# Designing a nanobody against a Bacillus cytoplasmic protein

The target, a cytoplasmic protein from Bacillus: MQTVIKKKVYHIIYTIISPLGEKYRPEEIQLYATSEEEAVQTIELEIRRRMGTKYQIEVTCLNIDLSKPCQMTLF

The starting nanobody, numbered sequentially rather than by an antibody scheme: QVQLQESGGGLVQAGGSLRLSCAASGTISGYDWSGWYRQAPGKQREWVAGINSNGYIYYADFVKGRFTISRDNAKNTVFLQMNSLKPEDTAVYYCNRDRPFASDGDDPWGKGTQVTVSS

Predicted structure:
């Protein structure tokens, strides 16, 4: 039997952090990924492409169950 | 395809103001980012300001309240109001529209508008 890795919809709340350490308003997004790590990396790459390589993110919520409220979580 | 046209650049003395415009035409569905970038001679292009489809606004640290990004959705136009201009703001300013998370081709850039700030 062979395991097939499938994409799932992730519900994510994250905050962009400037090079000076300032935090922006949290953003909420849904995105399609094969893993939690891929989902976070996708957002990181997009933020760095748009705003610059010194920008970082802090994920405060990540789940795949859209019926549940998102809780503040430190990663 | 989206086409972008920047305008509003020019020569201004330090402390002055300019208002840049970026008009978009063509298909804009699926684009969730509008950004302003600048490139001075001999330097890499750097991000200045951005606004997403939800209306959240972001500024690079060097802006320090001097610039304001805004948009007019009815006209598919994004603006950059630049106040308290300094000689180091001299650059070609570009606008960009972007789609989330990957695309099969490059997202469009405008051809730029020159801003020159004299001391």
């Amino acid at each position: 039997m062979q395991t097939v890795i499938k994409k799932k919809v992730y519900h994510i709340i994250y905050t962009i952090i400037s090079p000076l350490g300032e935090k922006y308003r949290p953003e909420e997004i849904q995105l399609y990924a094969t893993s939690e790590e891929e989902a976070v990396q996708t957002i990181e790459l997009e933020i760095r492409r748009r705003m610059g390589t010194k920008y970082q993110i802090e994920v405060t919520c990540l789940n795949i169950d859209l019926s549940k409220p998102c809780q503040m979580t430190l990663f | 395809q989206v086409q972008l046209q920047e305008s509003g650049g020019g020569l201004v003395q330090a402390g002055g103001s300019l208002r840049l415009s970026c008009a978009a035409s063509g298909t804009i569905s699926g684009y969730d980012w509008s950004g302003w970038y600048r490139q001075a001679p001999g330097k890499q292009r750097e991000w200045v300001a951005g606004i997403n489809s939800n209306g959240y606004i972001y500024y690079a640290d060097f802006v320090k309240g001097r610039f304001t990004i805004s948009r007019d959705n009815a006209k598919n136009t994004v603006f950059l109001q630049m106040n308290s201009l300094k000689p180091e703001d001299t650059a070609v300013y570009y606008c960009n529209r972007d789609r989330p998370f990957a695309s099969d081709g490059d997202d469009p850039w405008g051809k730029g508008t020159q801003v020159t700030v004299s001391s």

All structures and binding changes here are computational predictions, not experimental observations.

## Contacts with the target's strands and helix

The first design changed the binder's Tyr58 to Gly, and predicted affinity was far lower. This CDR2 tyrosine had rested against the target's Ile16, Tyr24, Glu27 and Met51 and made a hydrogen bond to Glu27. With glycine, the model could not place the binder reliably. Removing the side chain probably emptied a largely hydrophobic patch and loosened the loop. The starting sequence remained the incumbent, the best design so far.

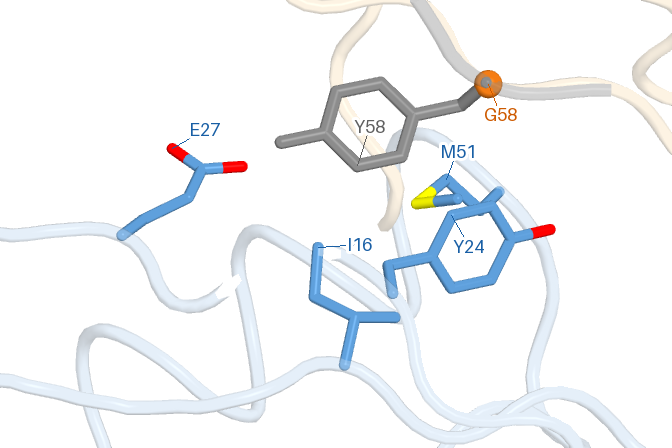
Tyr58 to Gly on the earlier pose, with the old side chain in gray, the new residue in orange and the target's Ile16, Tyr24, Glu27 and Met51 in blue. Here and below, any dashes link polar atoms that lie close in one sampled model; the text follows the consensus of the predictions, so the two can differ.

Changing Asp98 to Glu in the binder's CDR3 had a positive predicted effect. Both acids formed salt bridges with Arg49 and Arg50 on the target's helix and lay against Arg50, so the contacts alone did not explain the gain. The extra methylene may have let the side chain meet the arginines more comfortably. This design became the incumbent.

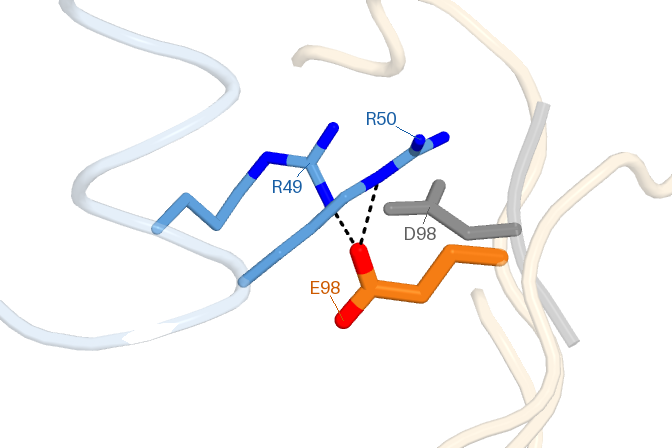
Asp98 to Glu beside the target's Arg49 and Arg50.

With the binder's Phe101 changed to His, the predicted effect was strongly negative. The phenyl ring had nestled against the target's Ile29, Leu31, Thr42 and Glu46, while its backbone hydrogen bonded to Glu46. The histidine design gave no dependable complex. Histidine is aromatic too, but smaller and much more polar, which likely made it a poor match for aliphatic neighbors. Phe101 stayed.

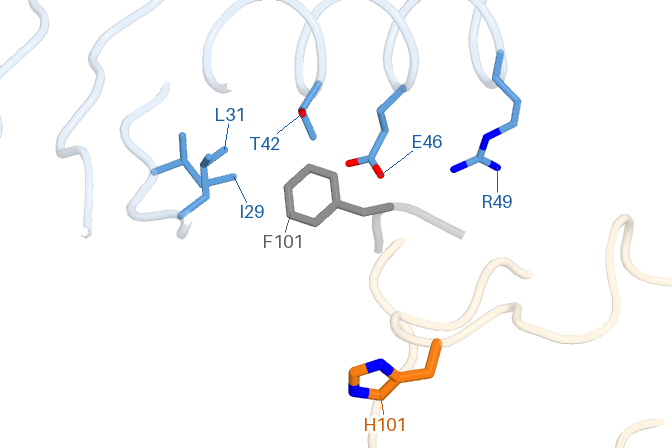
Phe101 to His on the earlier pose, among the target's Ile29, Leu31, Thr42, Glu46 and Arg49.

Next came Trp33 to Asp in the binder's CDR1, which lowered predicted affinity. Tryptophan had covered the target's Arg50 and Met51. Aspartate still touched Arg50 and added a salt bridge to it, but lost Met51. Elsewhere in the binder, Asp32 lost its own bridge to Arg50, Tyr58 lost contact with the target's Met51, and Glu98 came close to the target's like-charged Glu46. The new ion pair apparently could not repay these losses, and the mutation was dropped.

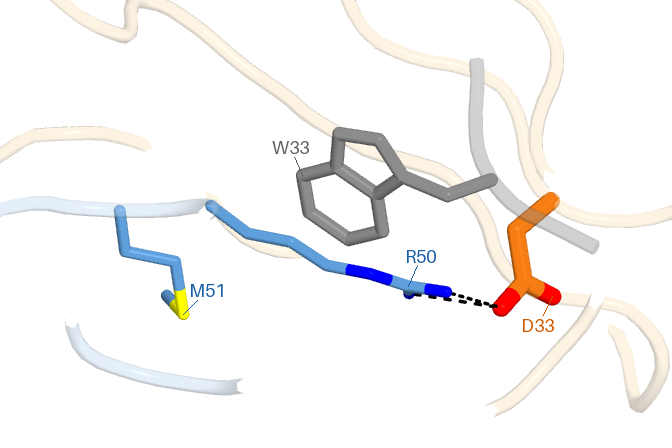
Trp33 to Asp next to the target's Arg50 and Met51.

## Around the target's Glu27 and Arg50

Predicted affinity rose when the binder's Asn52 was changed to Lys. In the incumbent, this CDR2 asparagine only grazed Glu27, on a strand of the target. The longer, positively charged lysine formed a salt bridge with it. That plausibly accounted for the gain, even though the binder's Trp33 slipped off the target's Met51. The new incumbent carried Lys52 and Glu98.

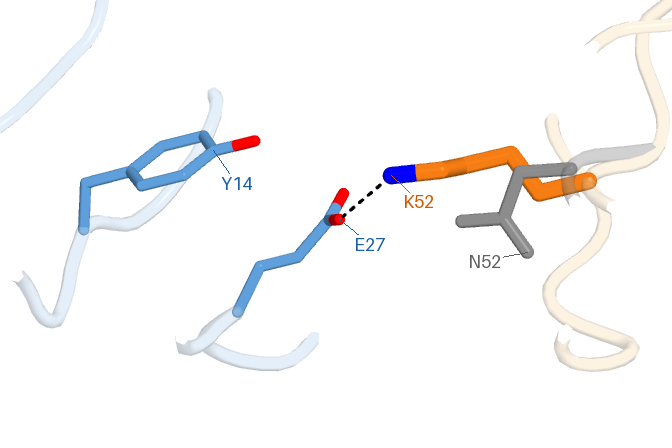
Asn52 to Lys, with the target's Tyr14 and Glu27.

Replacing the binder's Arg99 with Leu left predicted affinity about the same. This CDR3 residue hydrogen bonded to the target's Arg50 through its backbone, which leucine did equally well. The binder's Trp33 regained the target's Met51, and its Asp107 formed a salt bridge with the target's Arg49, without any net benefit. The incumbent kept Arg99.

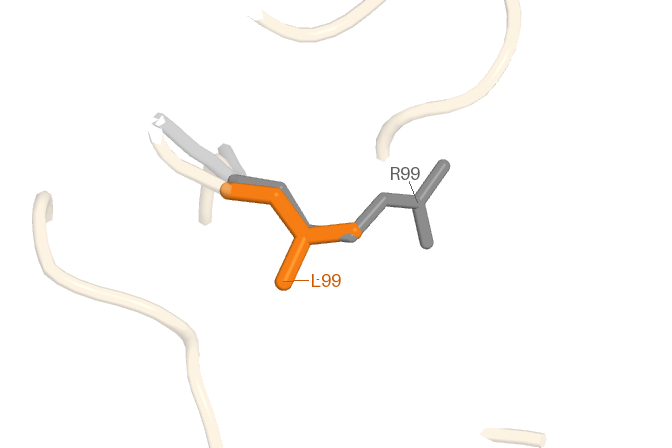
Arg99 to Leu, with no target residue near enough to be drawn.

The following design paired Asp32 to Asn with Tyr56 to Val in the binder, and the predicted effect was large and negative. Asp32 had formed a salt bridge with the target's Arg50, despite sitting near the target's acidic Glu46. Tyr56 had leaned on the target's Arg25 and Glu27. No trustworthy pose emerged for the pair. Losing the charge, losing the ring or both could have been responsible, and neither mutation was kept.

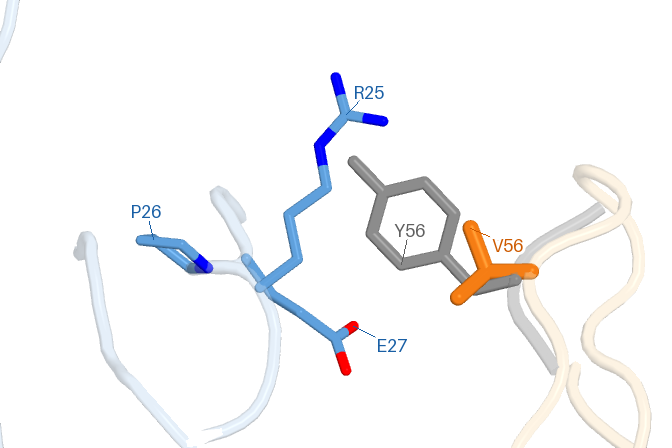
Tyr56 to Val on the earlier pose, by the target's Arg25, Pro26 and Glu27.

On its own, changing the binder's Asp32 to Leu gave far lower predicted affinity. Again the model found no convincing arrangement. Leucine would remove any repulsion from the target's Glu46, but it cannot form a salt bridge with Arg50, and that attraction seemed to matter more. A mutation at this position could therefore be costly by itself, although that did not settle what asparagine or valine had done in the previous design. Asp32 was retained.

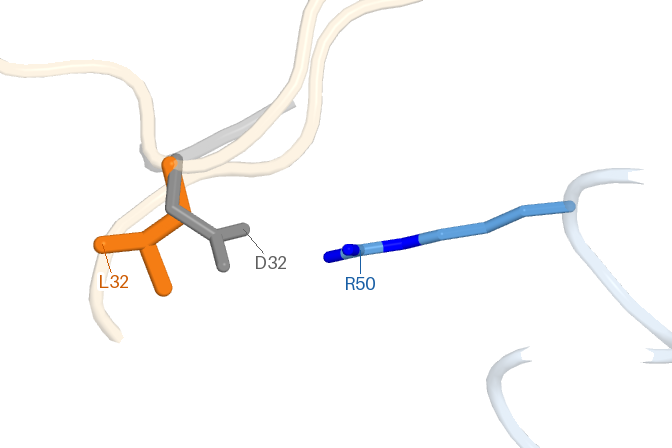
Asp32 to Leu on the earlier pose, facing the target's Arg50.

For the binder's Trp33 to Leu, the predicted effect was sharply negative. The incumbent's indole lay against the target's Arg50, whereas the leucine design's binding mode was uncertain. Hydrophobicity alone evidently was not enough. A broad aromatic face can pair favorably with arginine, and the earlier aspartate at least offered an opposite charge, but leucine has neither. That may be why it was so costly, and Trp33 stayed.

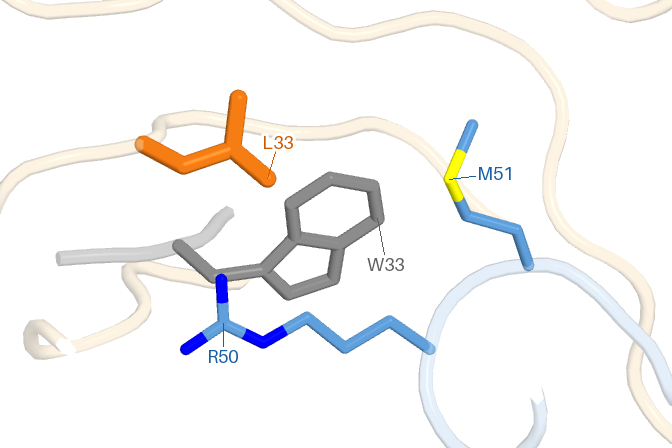
Trp33 to Leu, shown with the target's Arg50 and Met51.

The binder's Arg99 was then changed to Tyr, with an essentially neutral predicted effect. The backbone hydrogen bond to the target's Arg50 persisted, and the binder's Trp33 again picked up the target's Met51. Since basic, aliphatic and aromatic residues all performed alike, this position appeared to work through its main chain. The incumbent was unchanged.

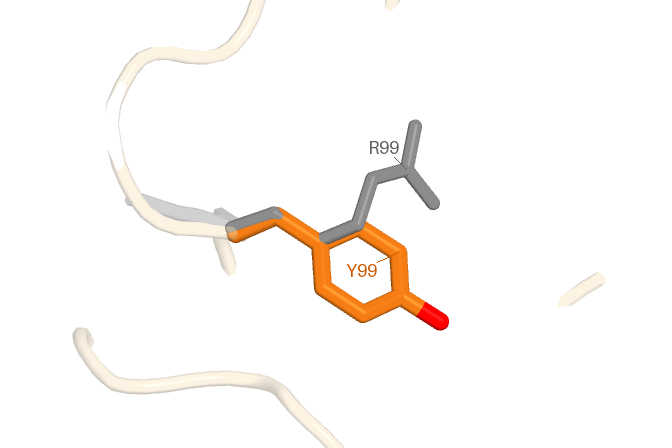
Arg99 to Tyr, with no target residue within drawing range.

## The CDR3 and CDR2 loops

Mutating the binder's Glu98 to Tyr made little difference to predicted affinity. The salt bridges with the target's Arg49 and Arg50 disappeared, but the ring lay against both arginines and the tyrosine hydrogen bonded to the backbone of Arg49. The binder's Asp107 gained a bridge to Arg49 while its Ala102 lost a backbone hydrogen bond there. Negative charge was thus dispensable at position 98, and reaching along the arginines may have mattered more. Glu98 remained in the incumbent.

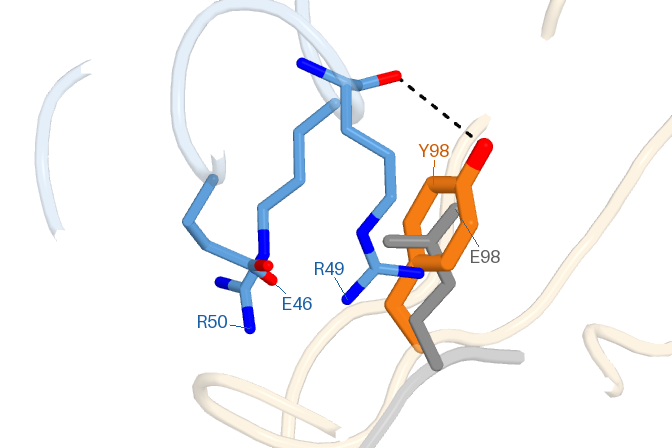
Glu98 to Tyr alongside the target's Glu46, Arg49 and Arg50.

Changing the binder's Tyr56 to His gave higher predicted affinity. Tyrosine had simply rested on the target's Arg25 and Glu27, while histidine kept that packing and hydrogen bonded to both. Its ring can donate and accept hydrogen bonds, which probably suited a site with a base beside an acid. The binder's neighboring residues also engaged Glu27 more closely, with Lys52 lying against it and Asn54 hydrogen bonding to it. Trp33 recovered the target's Met51 as well. His56 joined Lys52 and Glu98 in the incumbent.

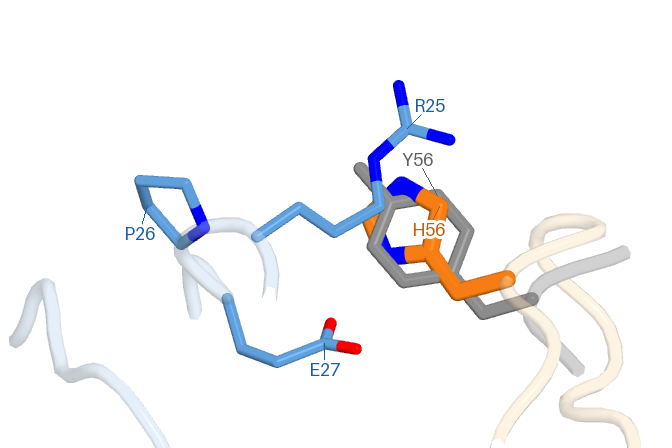
Tyr56 to His, with the target's Arg25, Pro26 and Glu27.

The predicted effect of the binder's Ser103 to Thr was negligible. Neither residue held a consistent contact with the target, so the added methyl group on this part of CDR3 presumably had nothing to engage. It was not carried forward.

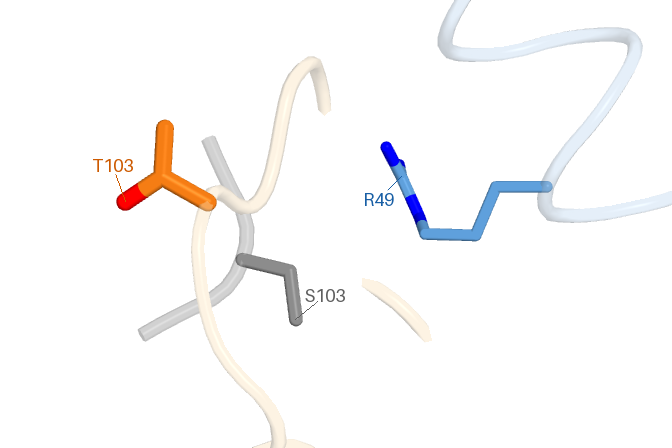
Ser103 to Thr near the target's Arg49.

A design combining His56 to Tyr and Tyr58 to Gly in the binder had much lower predicted affinity. Gly58 only brushed the target's Tyr24. The restored Tyr56 moved toward the vacated patch, touching the target's Ile16, Tyr24 and Glu27 and hydrogen bonding to the backbone of Arg25, but neither position reached Met51. Each mutation had been unfavorable in an earlier comparison, so both likely contributed, and a neighboring ring did not rescue the gap. The incumbent stood.

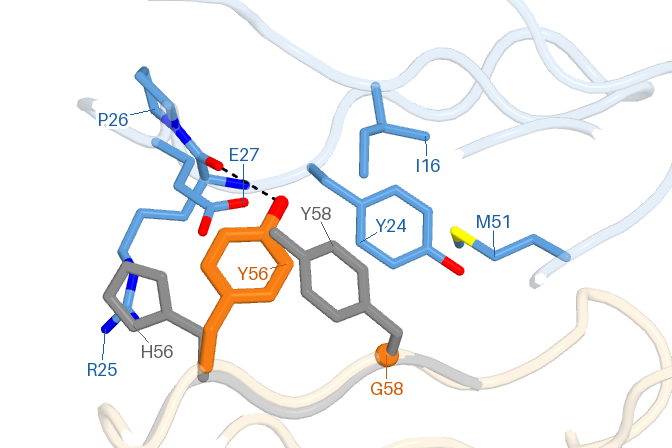
His56 to Tyr and Tyr58 to Gly, with the target's Ile16, Tyr24, Arg25, Glu27 and Met51.

When the binder's Ser103 was changed to Gly, predicted affinity hardly moved. Glycine, like serine and threonine, made no lasting contact with the target. The position seemed tolerant of small residues, even a very flexible one, and serine was kept.

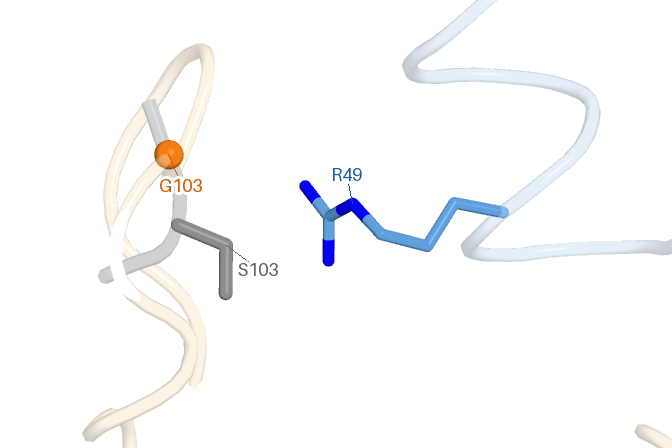
Ser103 to Gly in the vicinity of the target's Arg49.

## CDR2 and the contacts to the target's helix

Tyr58 to Leu and Glu98 to Lys were made together in the binder, and the predicted effect was positive. Leu58 kept contact with the target's Tyr24 and Met51 but gave up Ile16 and Glu27, including the hydrogen bond. Set against the glycine results, this suggested that hydrophobic bulk was the main requirement at position 58. Lys98 lost the acid's salt bridges and brought a positive charge near the target's Arg49, yet still lay along Arg50.

The binder's surrounding contacts shifted too. Asp107 bridged to the target's Arg49, the backbone hydrogen bond of Arg99 switched from Arg50 to Arg49, Asp32 no longer sat close to the target's Glu46, and Asn54 lost its hydrogen bond to Glu27. These changes did not clearly explain the gain, and neither mutation could be credited alone. Both entered the incumbent.

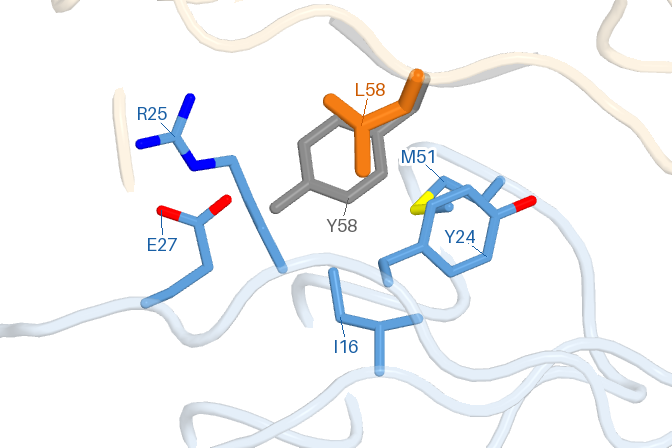
Tyr58 to Leu among the target's Ile16, Tyr24, Arg25, Glu27 and Met51.

Lengthening the binder's Asp32 to Glu had a strongly negative predicted effect. The charge was conserved, but the salt bridge with the target's Arg50 vanished, glutamate found no stable partner, and the binder shifted on the target. Together with the leucine result, this implied that the position needed both a carboxylate and aspartate's short reach. The same lengthening had helped at position 98, so a conservative swap had to be judged site by site. Asp32 stayed.

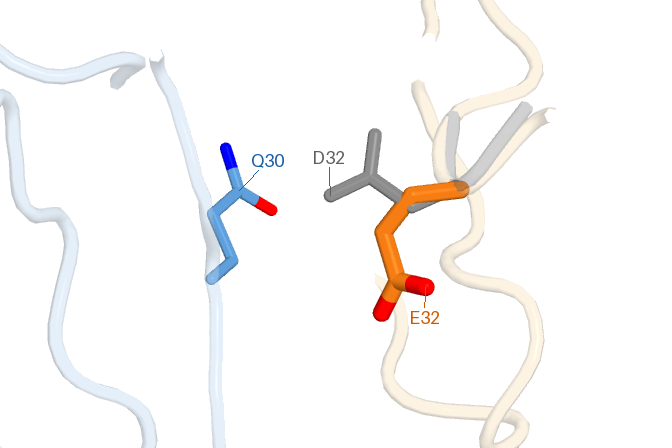
Asp32 to Glu, with the earlier binder laid onto the new pose and the target's Gln30 drawn.

Restoring the binder's original tyrosines, through His56 to Tyr and Leu58 to Tyr, lowered predicted affinity. Tyr58 recovered the target's Ile16 and Glu27, hydrogen bond included, while Tyr56 touched Arg25 and Glu27 without histidine's hydrogen bonds. The loss fitted the earlier preference for His56, but this paired change could not show whether leucine itself beat tyrosine at position 58. The incumbent kept His56 and Leu58.

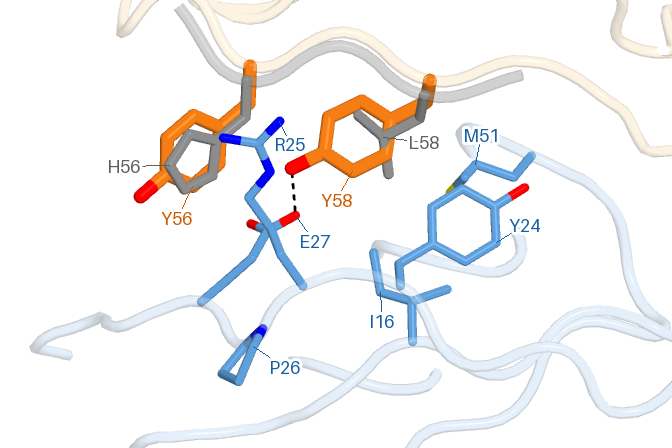
His56 to Tyr and Leu58 to Tyr, with the target's Ile16, Tyr24, Arg25, Glu27 and Met51.

With the binder's Asn54 changed to Leu, predicted affinity was far lower. The asparagine had only a marginal contact with the target's Glu27, yet the leucine design could not be positioned with confidence. Direct contacts did not account for so large a loss. Asparagine often supports tight turns, so leucine may have disturbed the CDR2 loop that presents Lys52 and His56. The mutation was discarded.

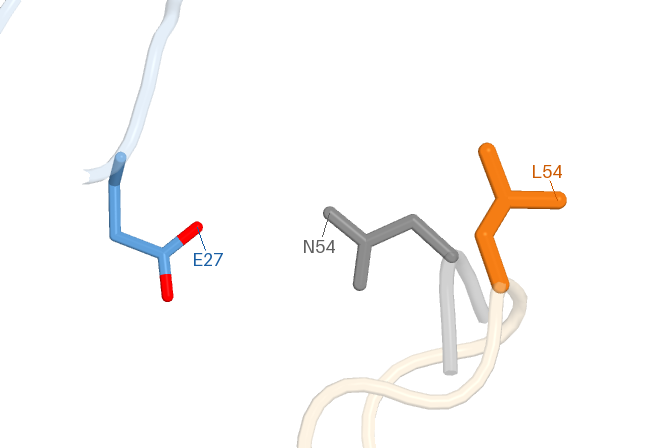
Asn54 to Leu on the earlier pose, near the target's Glu27.

## The interface as a whole

The best design overall: QVQLQESGGGLVQAGGSLRLSCAASGTISGYDWSGWYRQAPGKQREWVAGIKSNGHILYADFVKGRFTISRDNAKNTVFLQMNSLKPEDTAVYYCNRKRPFASDGDDPWGKGTQVTVSS

It differed from the starting nanobody by Asn52 to Lys, Tyr56 to His, Tyr58 to Leu and Asp98 to Lys, the last by way of glutamate. Its predicted affinity was far higher, and its interface was modelled with confidence.

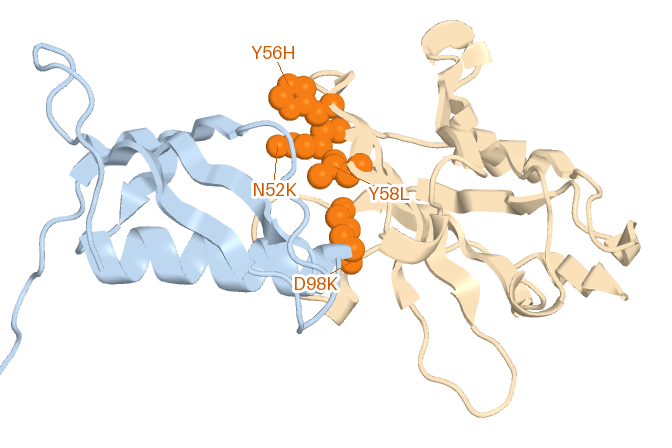
The final complex, with the target in pale blue, the binder in pale orange and side chains that differ from the start as orange spheres.

At the target's helix, the predictions favored a short acid at binder position 32 to pair with Arg50, tryptophan at 33 to cover Arg50 and Met51, and phenylalanine at 101 against Ile29, Thr42 and Glu46. Binder position 98 accepted longer side chains of varied charge lying along Arg50, while Asp104 and Asp107 supplied salt bridges to the target's Arg49. Binder positions 99 and 103 tolerated every replacement tried.

Around the target's Glu27 and Arg25, the predictions favored lysine at binder position 52 and histidine at 56, with Asn54 preserved between them. Position 58 needed a sizeable hydrophobic side chain against the target's Tyr24 and Met51. The binder's Tyr37, Trp47, Tyr59 and Asp61 also contacted the target but were never varied. The changes to avoid, by these predictions, were lengthening or neutralizing the binder's Asp32, shrinking Trp33, putting leucine at 54, emptying position 58 and placing a polar ring at 101.